Tuning a minibinder against pyridoxamine 5'-phosphate oxidase

The target, pyridoxamine 5'-phosphate oxidase from Streptomyces: MSRATAELPAATRAFLTSPRTAAFTTLRPDGTPHVTPVRFSFDADTGLVRVTTRAGARKAWNVVAGGSAARVALCQADGFRWVTLEGRAAVTDDPARLAEAVRRYTNRYRAAPPAPPDLVVIEIAVDRVLSLNL

The starting binder, 93 residues long: HLVTLEEFPAIVGEKNPDIALYVALLFGESDEEVEEELREDMSEEQIGHFMKIIRILKDNKGILSPENFEEAFEAFLALNKLYEEEMEKAEQQ

Predicted starting complex, target first:
Amino acid sequence: MSRATAELPAATRAFLTSPRTAAFTTLRPDGTPHVTPVRFSFDADTGLVRVTTRAGARKAWNVVAGGSAARVALCQADGFRWVTLEGRAAVTDDPARLAEAVRRYTNRYRAAPPAPPDLVVIEIAVDRVLSLNL
Amino acid sequence: HLVTLEEFPAIVGEKNPDIALYVALLFGESDEEVEEELREDMSEEQIGHFMKIIRILKDNKGILSPENFEEAFEAFLALNKLYEEEMEKAEQQ
Repeated sequence: MSRATAELPAATRAFLTSPRTAAFTTLRPDGTPHVTPVRFSFDADTGLVRVTTRAGARKAWNVVAGGSAARVALCQADGFRWVTLEGRAAVTDDPARLAEAVRRYTNRYRAAPPAPPDLVVIEIAVDRVLSLNL
Repeated sequence: HLVTLEEFPAIVGEKNPDIALYVALLFGESDEEVEEELREDMSEEQIGHFMKIIRILKDNKGILSPENFEEAFEAFLALNKLYEEEMEKAEQQ
């Protein structure tokens, strides 16, 4: 369980359950940022964010290239309310972890994610939370 | 009168901030890269409507005639209808 997420306010946790798209930032190997829209799930009990993507996607390559030092940020905003989740990320294609990511995505967005043959999940261990009006 | 790129995202953002975010973050990417990103989360029908919006915005260099605005906004409404239908299905089931 991440200490950063262990005592999140109820309003913040509720905001993160809404089926919204977020801005996701990874770093290219040269240190420049890459920002794309993603769907995600957040598990407040473990502090884990999950983003399903393709293994060939830039965001996935950026995380793999960063290795154990891959820091990422994810921001969900609705007008003047926002939460940014920061942490270290890793990519996995493990079948059980993929299934969990798909289940959580489906619960949040009420539809399964598209499932290309190279589906992977980016798992983010959240260690810092920033917010406004939550 | 003419509608700017700034006005279109504001109107879209009030109705569906998620679609507005997709437009904002993917506007500068090639059509192929946009489609690949959208396939992570959207159906082919949704992608079709989205690509129409993006192409109209790009082709008009940020200044939309009333006719071009209406065309882009119709594509947005079609996309938004599909988006809202997904959310309604979850409530009914």

The site is a patch of strands edged by basic residues. The binder's second helix covers target T21 to A23 and V35 to P37, its third reaches target R39, T53, K59 and Y105, and its fifth meets target P19, R39 and R110. All structures and binding outcomes here are computed, not measured. Each variant is made from, and compared with, the best design so far.

Problem: E32K/I47V/E88K/Q93G changes binder residues with no steady target contact. Does predicted binding get worse or better?

Solution: Better, and the mutations are kept. Only G93 grazes the target, at R110, so contacts do little to explain the gain.

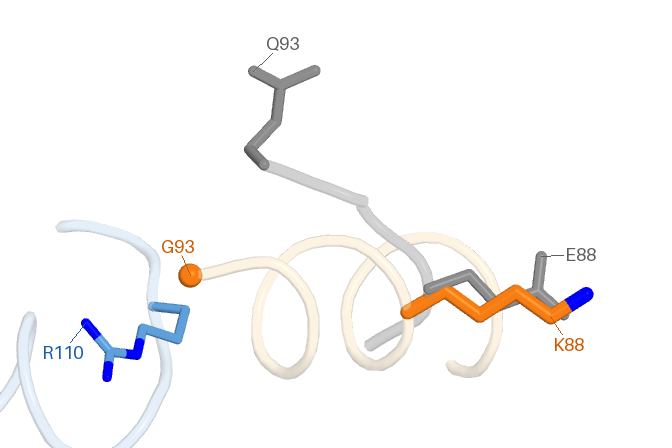
Q93G and E88K near target R110, with the old binder overlaid on the new pose, old side chains gray, new ones orange and target residues blue. Each close-up shows one of several predicted models, with close polar atoms joined by dashes; the text follows the consensus of the predictions, so the two can differ.

Problem: P9V/S30D/E33Y/F50M also alters residues without steady contacts. Does it compromise predicted binding?

Solution: No, it strengthens it, and all four carry forward. Y33 hydrogen-bonds to target H34, and binder D41 gains a bond to the target R39 backbone, though binder E37 leaves target T36. The tyrosine may help, but it is not tested alone.

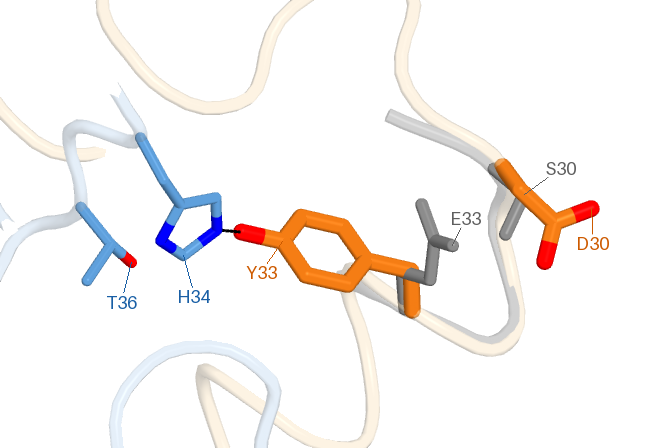
E33Y and S30D with target H34 and T36.

Problem: Binder M42, in a loop, brushes target P114. What is the modelled consequence of M42L?

Solution: Enhanced binding, so L42 stays. It lightly touches target R39 and P114, and the backbone of binder D41 gains a hydrogen bond to target R39. The branched leucine may steady this loop.

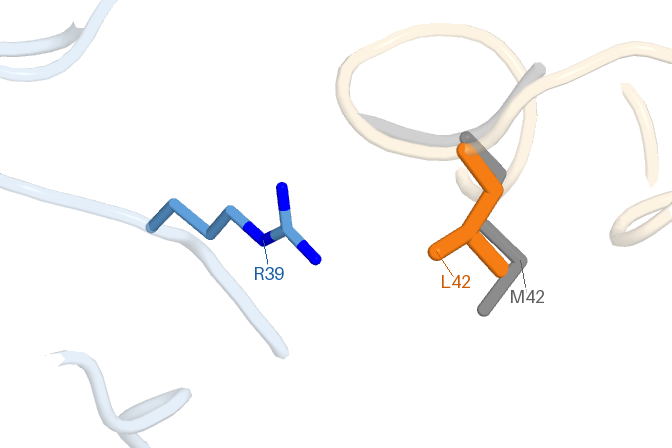
M42L beside target R39.

Problem: Binder L25 rests on target A23 and V35 to P37. Binder E37 and E40 pair with target K59, and E86 with target R39. Should L25Q/E37L/E40D/E86D leave predicted binding intact?

Solution: It changes it, much for the worse, and no reliable pose emerges. A polar group on the hydrophobic patch and a missing acid beside the lysine are plausible causes.

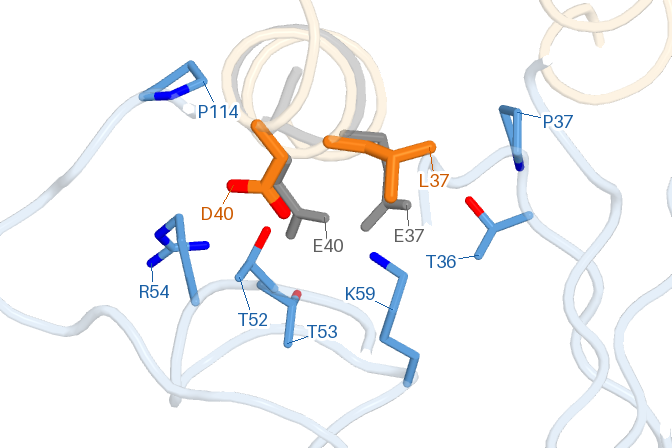
E40D and E37L overlaid on the earlier pose, near target T53, R54 and K59.

Problem: Binder D18 bonds to target R20 and T21, Y22 lies against target T21 and P37, E40 holds target T53 and K59, and Y83 grazes target T21 and R39. What is the expected outcome of D18E/Y22F/E40D/Y83E?

Solution: Greatly diminished binding. F22 and D40 keep their contacts, but the pose shifts. E18 pairs with target R39 instead of R20, and binder E86 loses that partner, suggesting that the longer acid rearranges the charge pairs.

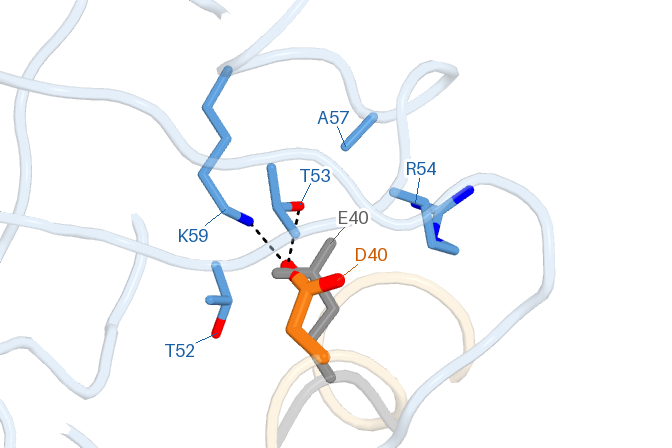
E40D with target T53, R54 and K59.

Problem: Binder L21 covers target T21 and A22, L25 fills the hydrophobic patch, E40 pairs with target K59, and D41 bonds to target R39 and Y105. Is L21D/L25M/E40Q/D41F predicted to bind more weakly or more strongly?

Solution: Far more weakly, with no dependable pose. Burying a charge at 21 and removing the acids at 40 and 41 could each be costly.

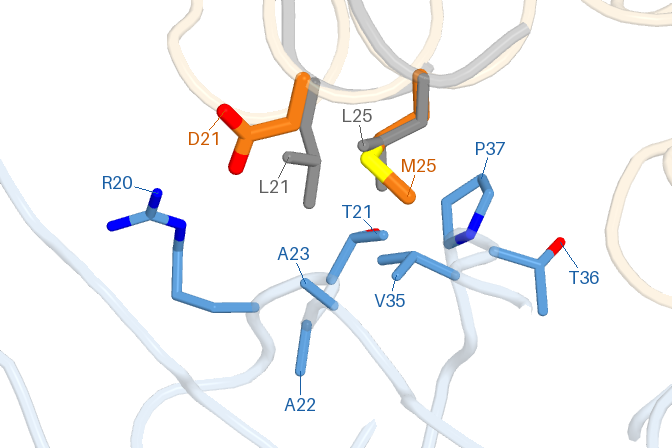
L25M and L21D overlaid on the earlier pose, facing target T21 to A23 and V35 to P37.

Problem: L21Y/E40K/E86A/M87I replaces the binder's contacts with target A22, K59, R39 and P19, respectively. Does binding get worse or better?

Solution: Much worse, most likely, and the model cannot place the binder confidently. K40 would face target K59 with a like charge, while A86 cannot form a salt bridge.

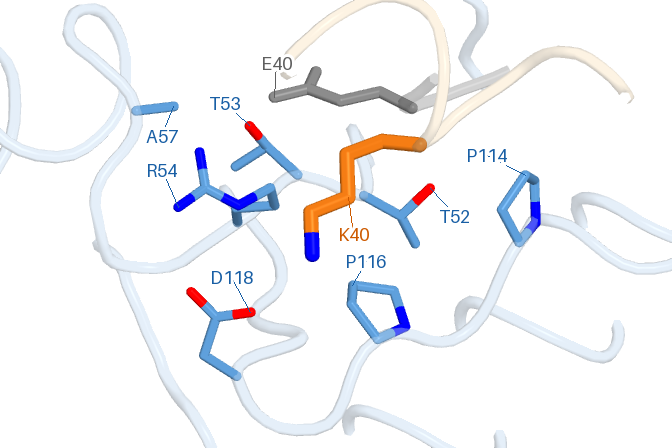
E40K overlaid on the earlier pose, near target T53, R54 and D118.

Problem: Binder Y33 bonds to target H34, E40 to T53 and K59, and D41 to R39 and Y105, while A90 meets target R110. Does Y33S/E40D/D41E/A90E compromise predicted binding?

Solution: Yes, severely. D40, E41 and E90 retain their partners, but S33 has no steady contact. Losing the tyrosine or crowding position 41 may be responsible.

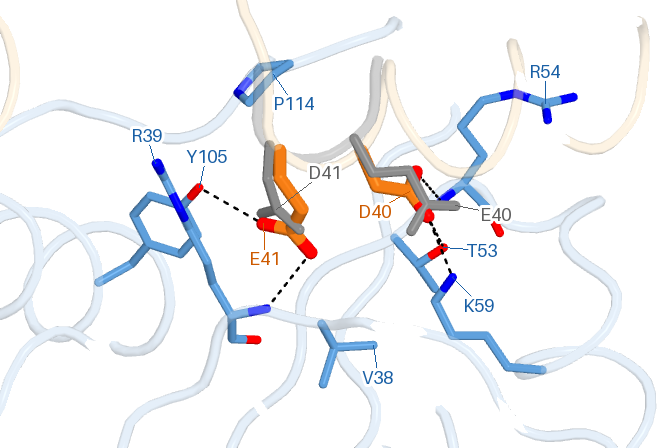
E40D and D41E with target R39, T53, K59 and Y105.

Problem: Binder E40 and D41 grip target T53, K59, R39 and Y105, while A78 and K81 make no steady contact. What is the modelled consequence of E40L/D41H/A78P/K81E?

Solution: Reduced binding. H41 preserves the hydrogen bonds, but L40 only leans on target T53, without a salt bridge. Proline may also disturb the fifth helix.

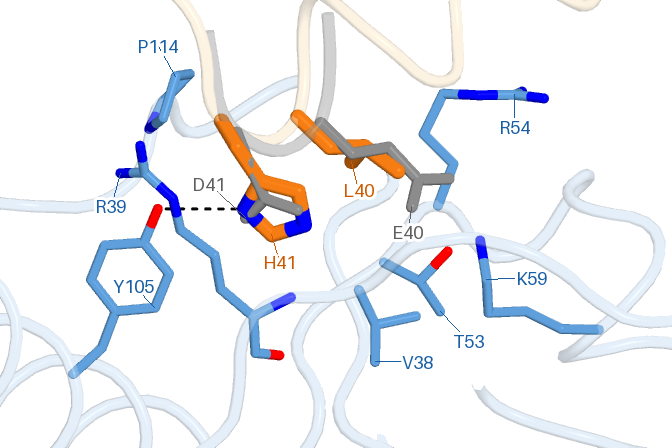
E40L and D41H with target R39, T53, K59 and Y105.

Problem: Binder E36 skims target R54, E37 pairs with target K59, and D41 and E86 engage target R39. Should E36I/E37Q/D41Y/E86R leave predicted binding intact?

Solution: It changes it, greatly for the worse, leaving no trustworthy pose. Stripping four acids and adding an arginine probably suits this basic surface poorly.

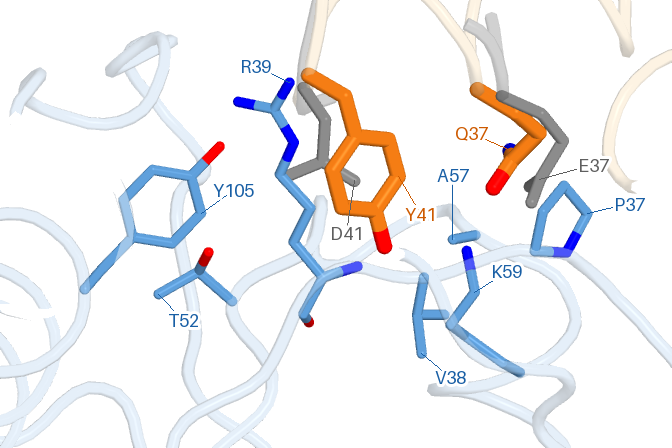
D41Y and E37Q overlaid on the earlier pose, near target R39, K59 and Y105.

Problem: Binder L21 sits on target T21 and A22, and L26 on target P37. Binder E37 and E86 pair with target K59 and R39. What is the expected outcome of L21M/L26F/E37Q/E86Q?

Solution: Probably diminished binding. M21 and F26 still pack, but binder L25 loses target A23 and V35. Q37 only hydrogen-bonds to target K59, and Q86 settles against target A111. Both the disturbed packing and the lost salt bridges may contribute.

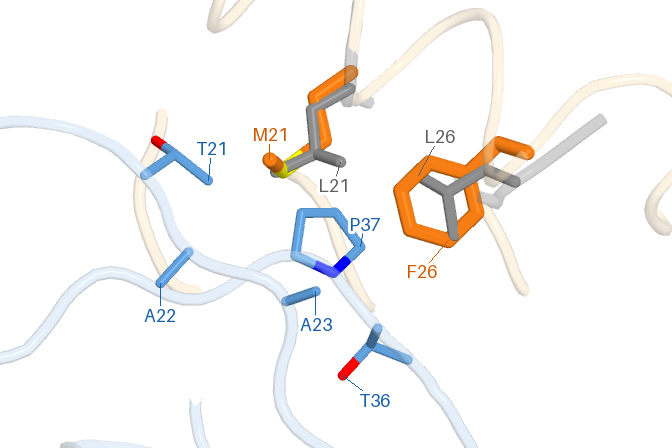
L21M and L26F with target T21, A22 and P37.

Problem: The binder's own R39 just reaches target P114. Is predicted binding weaker or stronger with R39Y?

Solution: Weaker. Y39 has no steady contact, and binder Y33 loses its bond to target H34. The effect is probably indirect, perhaps through the seating of the third helix.

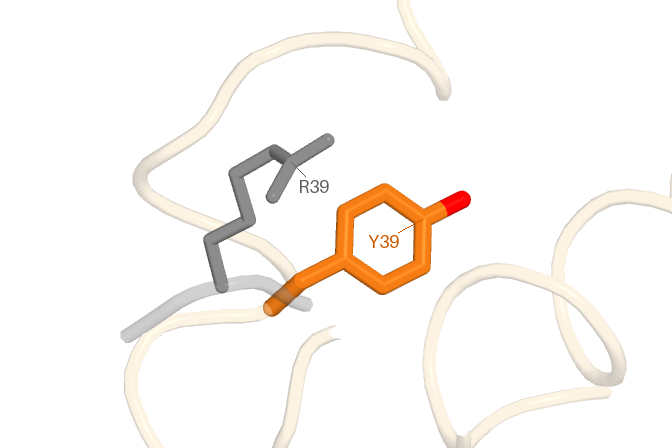
R39Y, with the old binder overlaid on the new pose and no target residue near enough to draw.

Problem: Binder L25 fills the hydrophobic patch, E36 grazes target R54, D41 bonds to target R39 and Y105, and A90 meets target R110. Does L25F/E36G/D41Q/A90V make binding worse or better?

Solution: Much worse, most likely. Q41 adds a bond to target T52 and V90 reaches target Y109, but F25 misses target T36 and binder L26 leaves target P37. The ring may be too bulky, and glycine may loosen the helix.

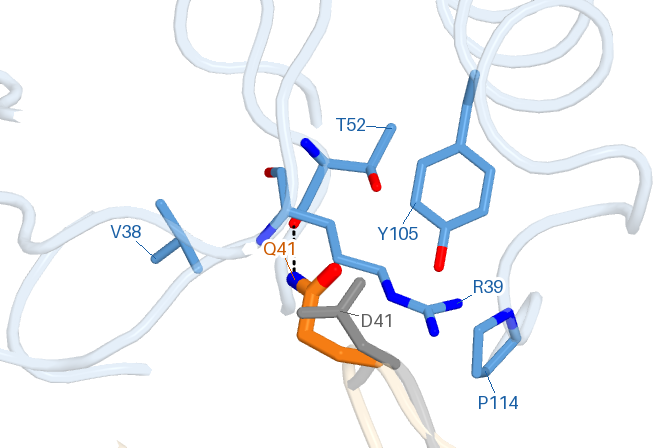
D41Q with target V38, R39, T52 and Y105.

Problem: K32E/Y33E/I56L/G93Q touches one steady contact, that of binder Y33 with target H34. Does it compromise predicted binding?

Solution: Yes. E33 loses the bond and only brushes target R58. This fits a useful role for tyrosine, though the other mutations may share the blame.

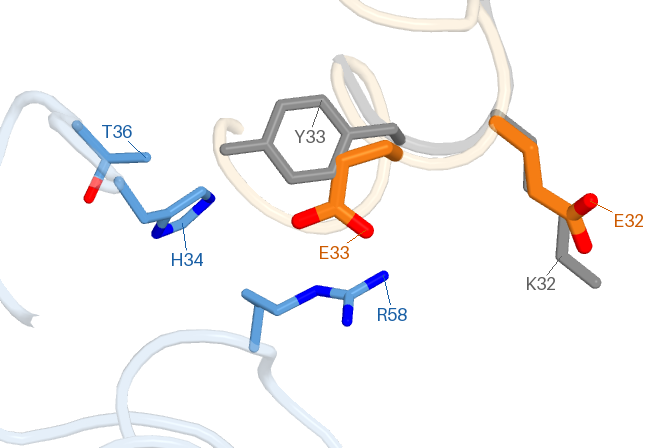
Y33E and K32E with target H34, T36 and R58.

Problem: Binder E40 packs and hydrogen-bonds with target T53 and pairs with target K59. What is the modelled consequence of E40D alone?

Solution: Essentially unaltered binding, and E40 stays. The shorter acid makes the same contacts, so it is unlikely to explain the earlier losses by itself.

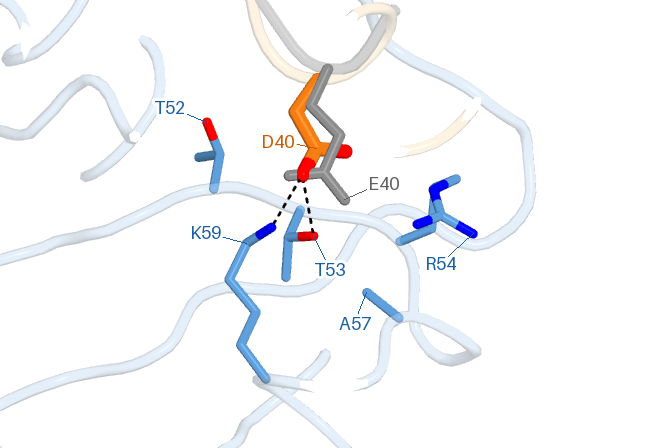
E40D with target T53, R54 and K59.

Problem: Binder R39 grazes target P114, E40 holds target T53 and K59, and G48 and F73 lack steady contacts. Should R39K/E40D/G48E/F73N leave predicted binding intact?

Solution: Yes, about intact, and it is not adopted. K39 and D40 preserve both charge and contacts, and the other two stay off the interface.

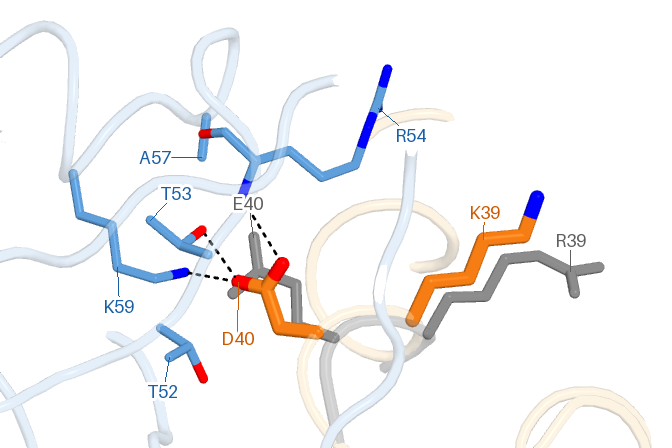
E40D and R39K near target T53 and K59.

Problem: Binder P17 lies against target R20, Y33 bonds to target H34, binder R39 skims target P114, and A90 meets target R110. What is the expected outcome of P17D/Y33F/R39D/A90L?

Solution: Sharply diminished binding. D17 pairs with target R20 but sits near target D78, and binder D18 loses its salt bridge. F33 touches target H34 without a hydrogen bond, D39 and L90 keep their neighbours, and binder M87 leaves target P19. Repulsion and competition between acids are possible causes.

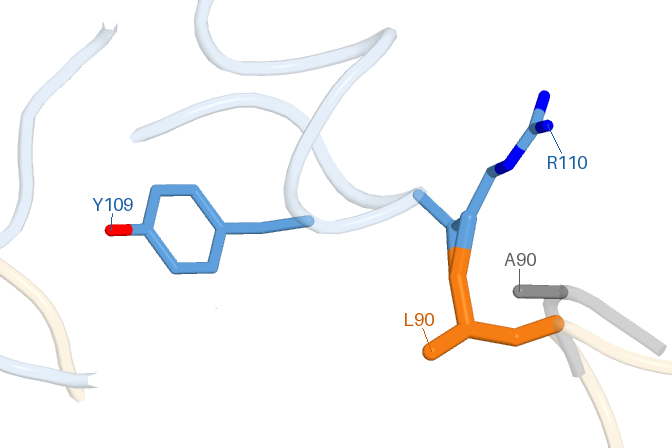
A90L with target Y109 and R110.

The best design overall, predicted to bind far better than the start, carries P9V/S30D/E32K/E33Y/M42L/I47V/F50M/E88K/Q93G: HLVTLEEFVAIVGEKNPDIALYVALLFGEDDKYVEEELREDLSEEQVGHMMKIIRILKDNKGILSPENFEEAFEAFLALNKLYEEEMKKAEQG

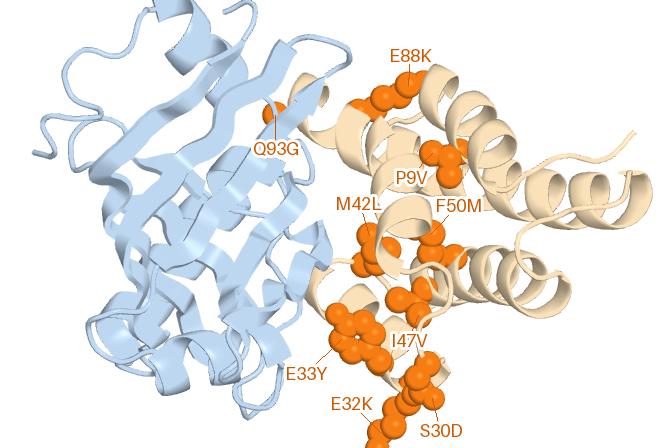
The final complex, with the target pale blue, the binder pale orange and the changed side chains as orange spheres.

The predictions favor a hydrophobic centre ringed by acids, although most positions are tested only in groups. Binder L21, Y22, L25 and L26 cover the target's strands, with M87 on target P19 and a small A90 by target R110. Binder D18 pairs with target R20, E37 and E40 with target K59, and E86 with target R39, while D41 hydrogen-bonds to target R39 and Y105. Either acid serves at 40.

At the edges, the models favor tyrosine at binder 33 facing target H34, leucine at 42, and arginine or lysine at 39. They argue against polar or bulky replacements for the central leucines, neutralising or reversing the interface acids, and adding an acid at binder 17 near target D78.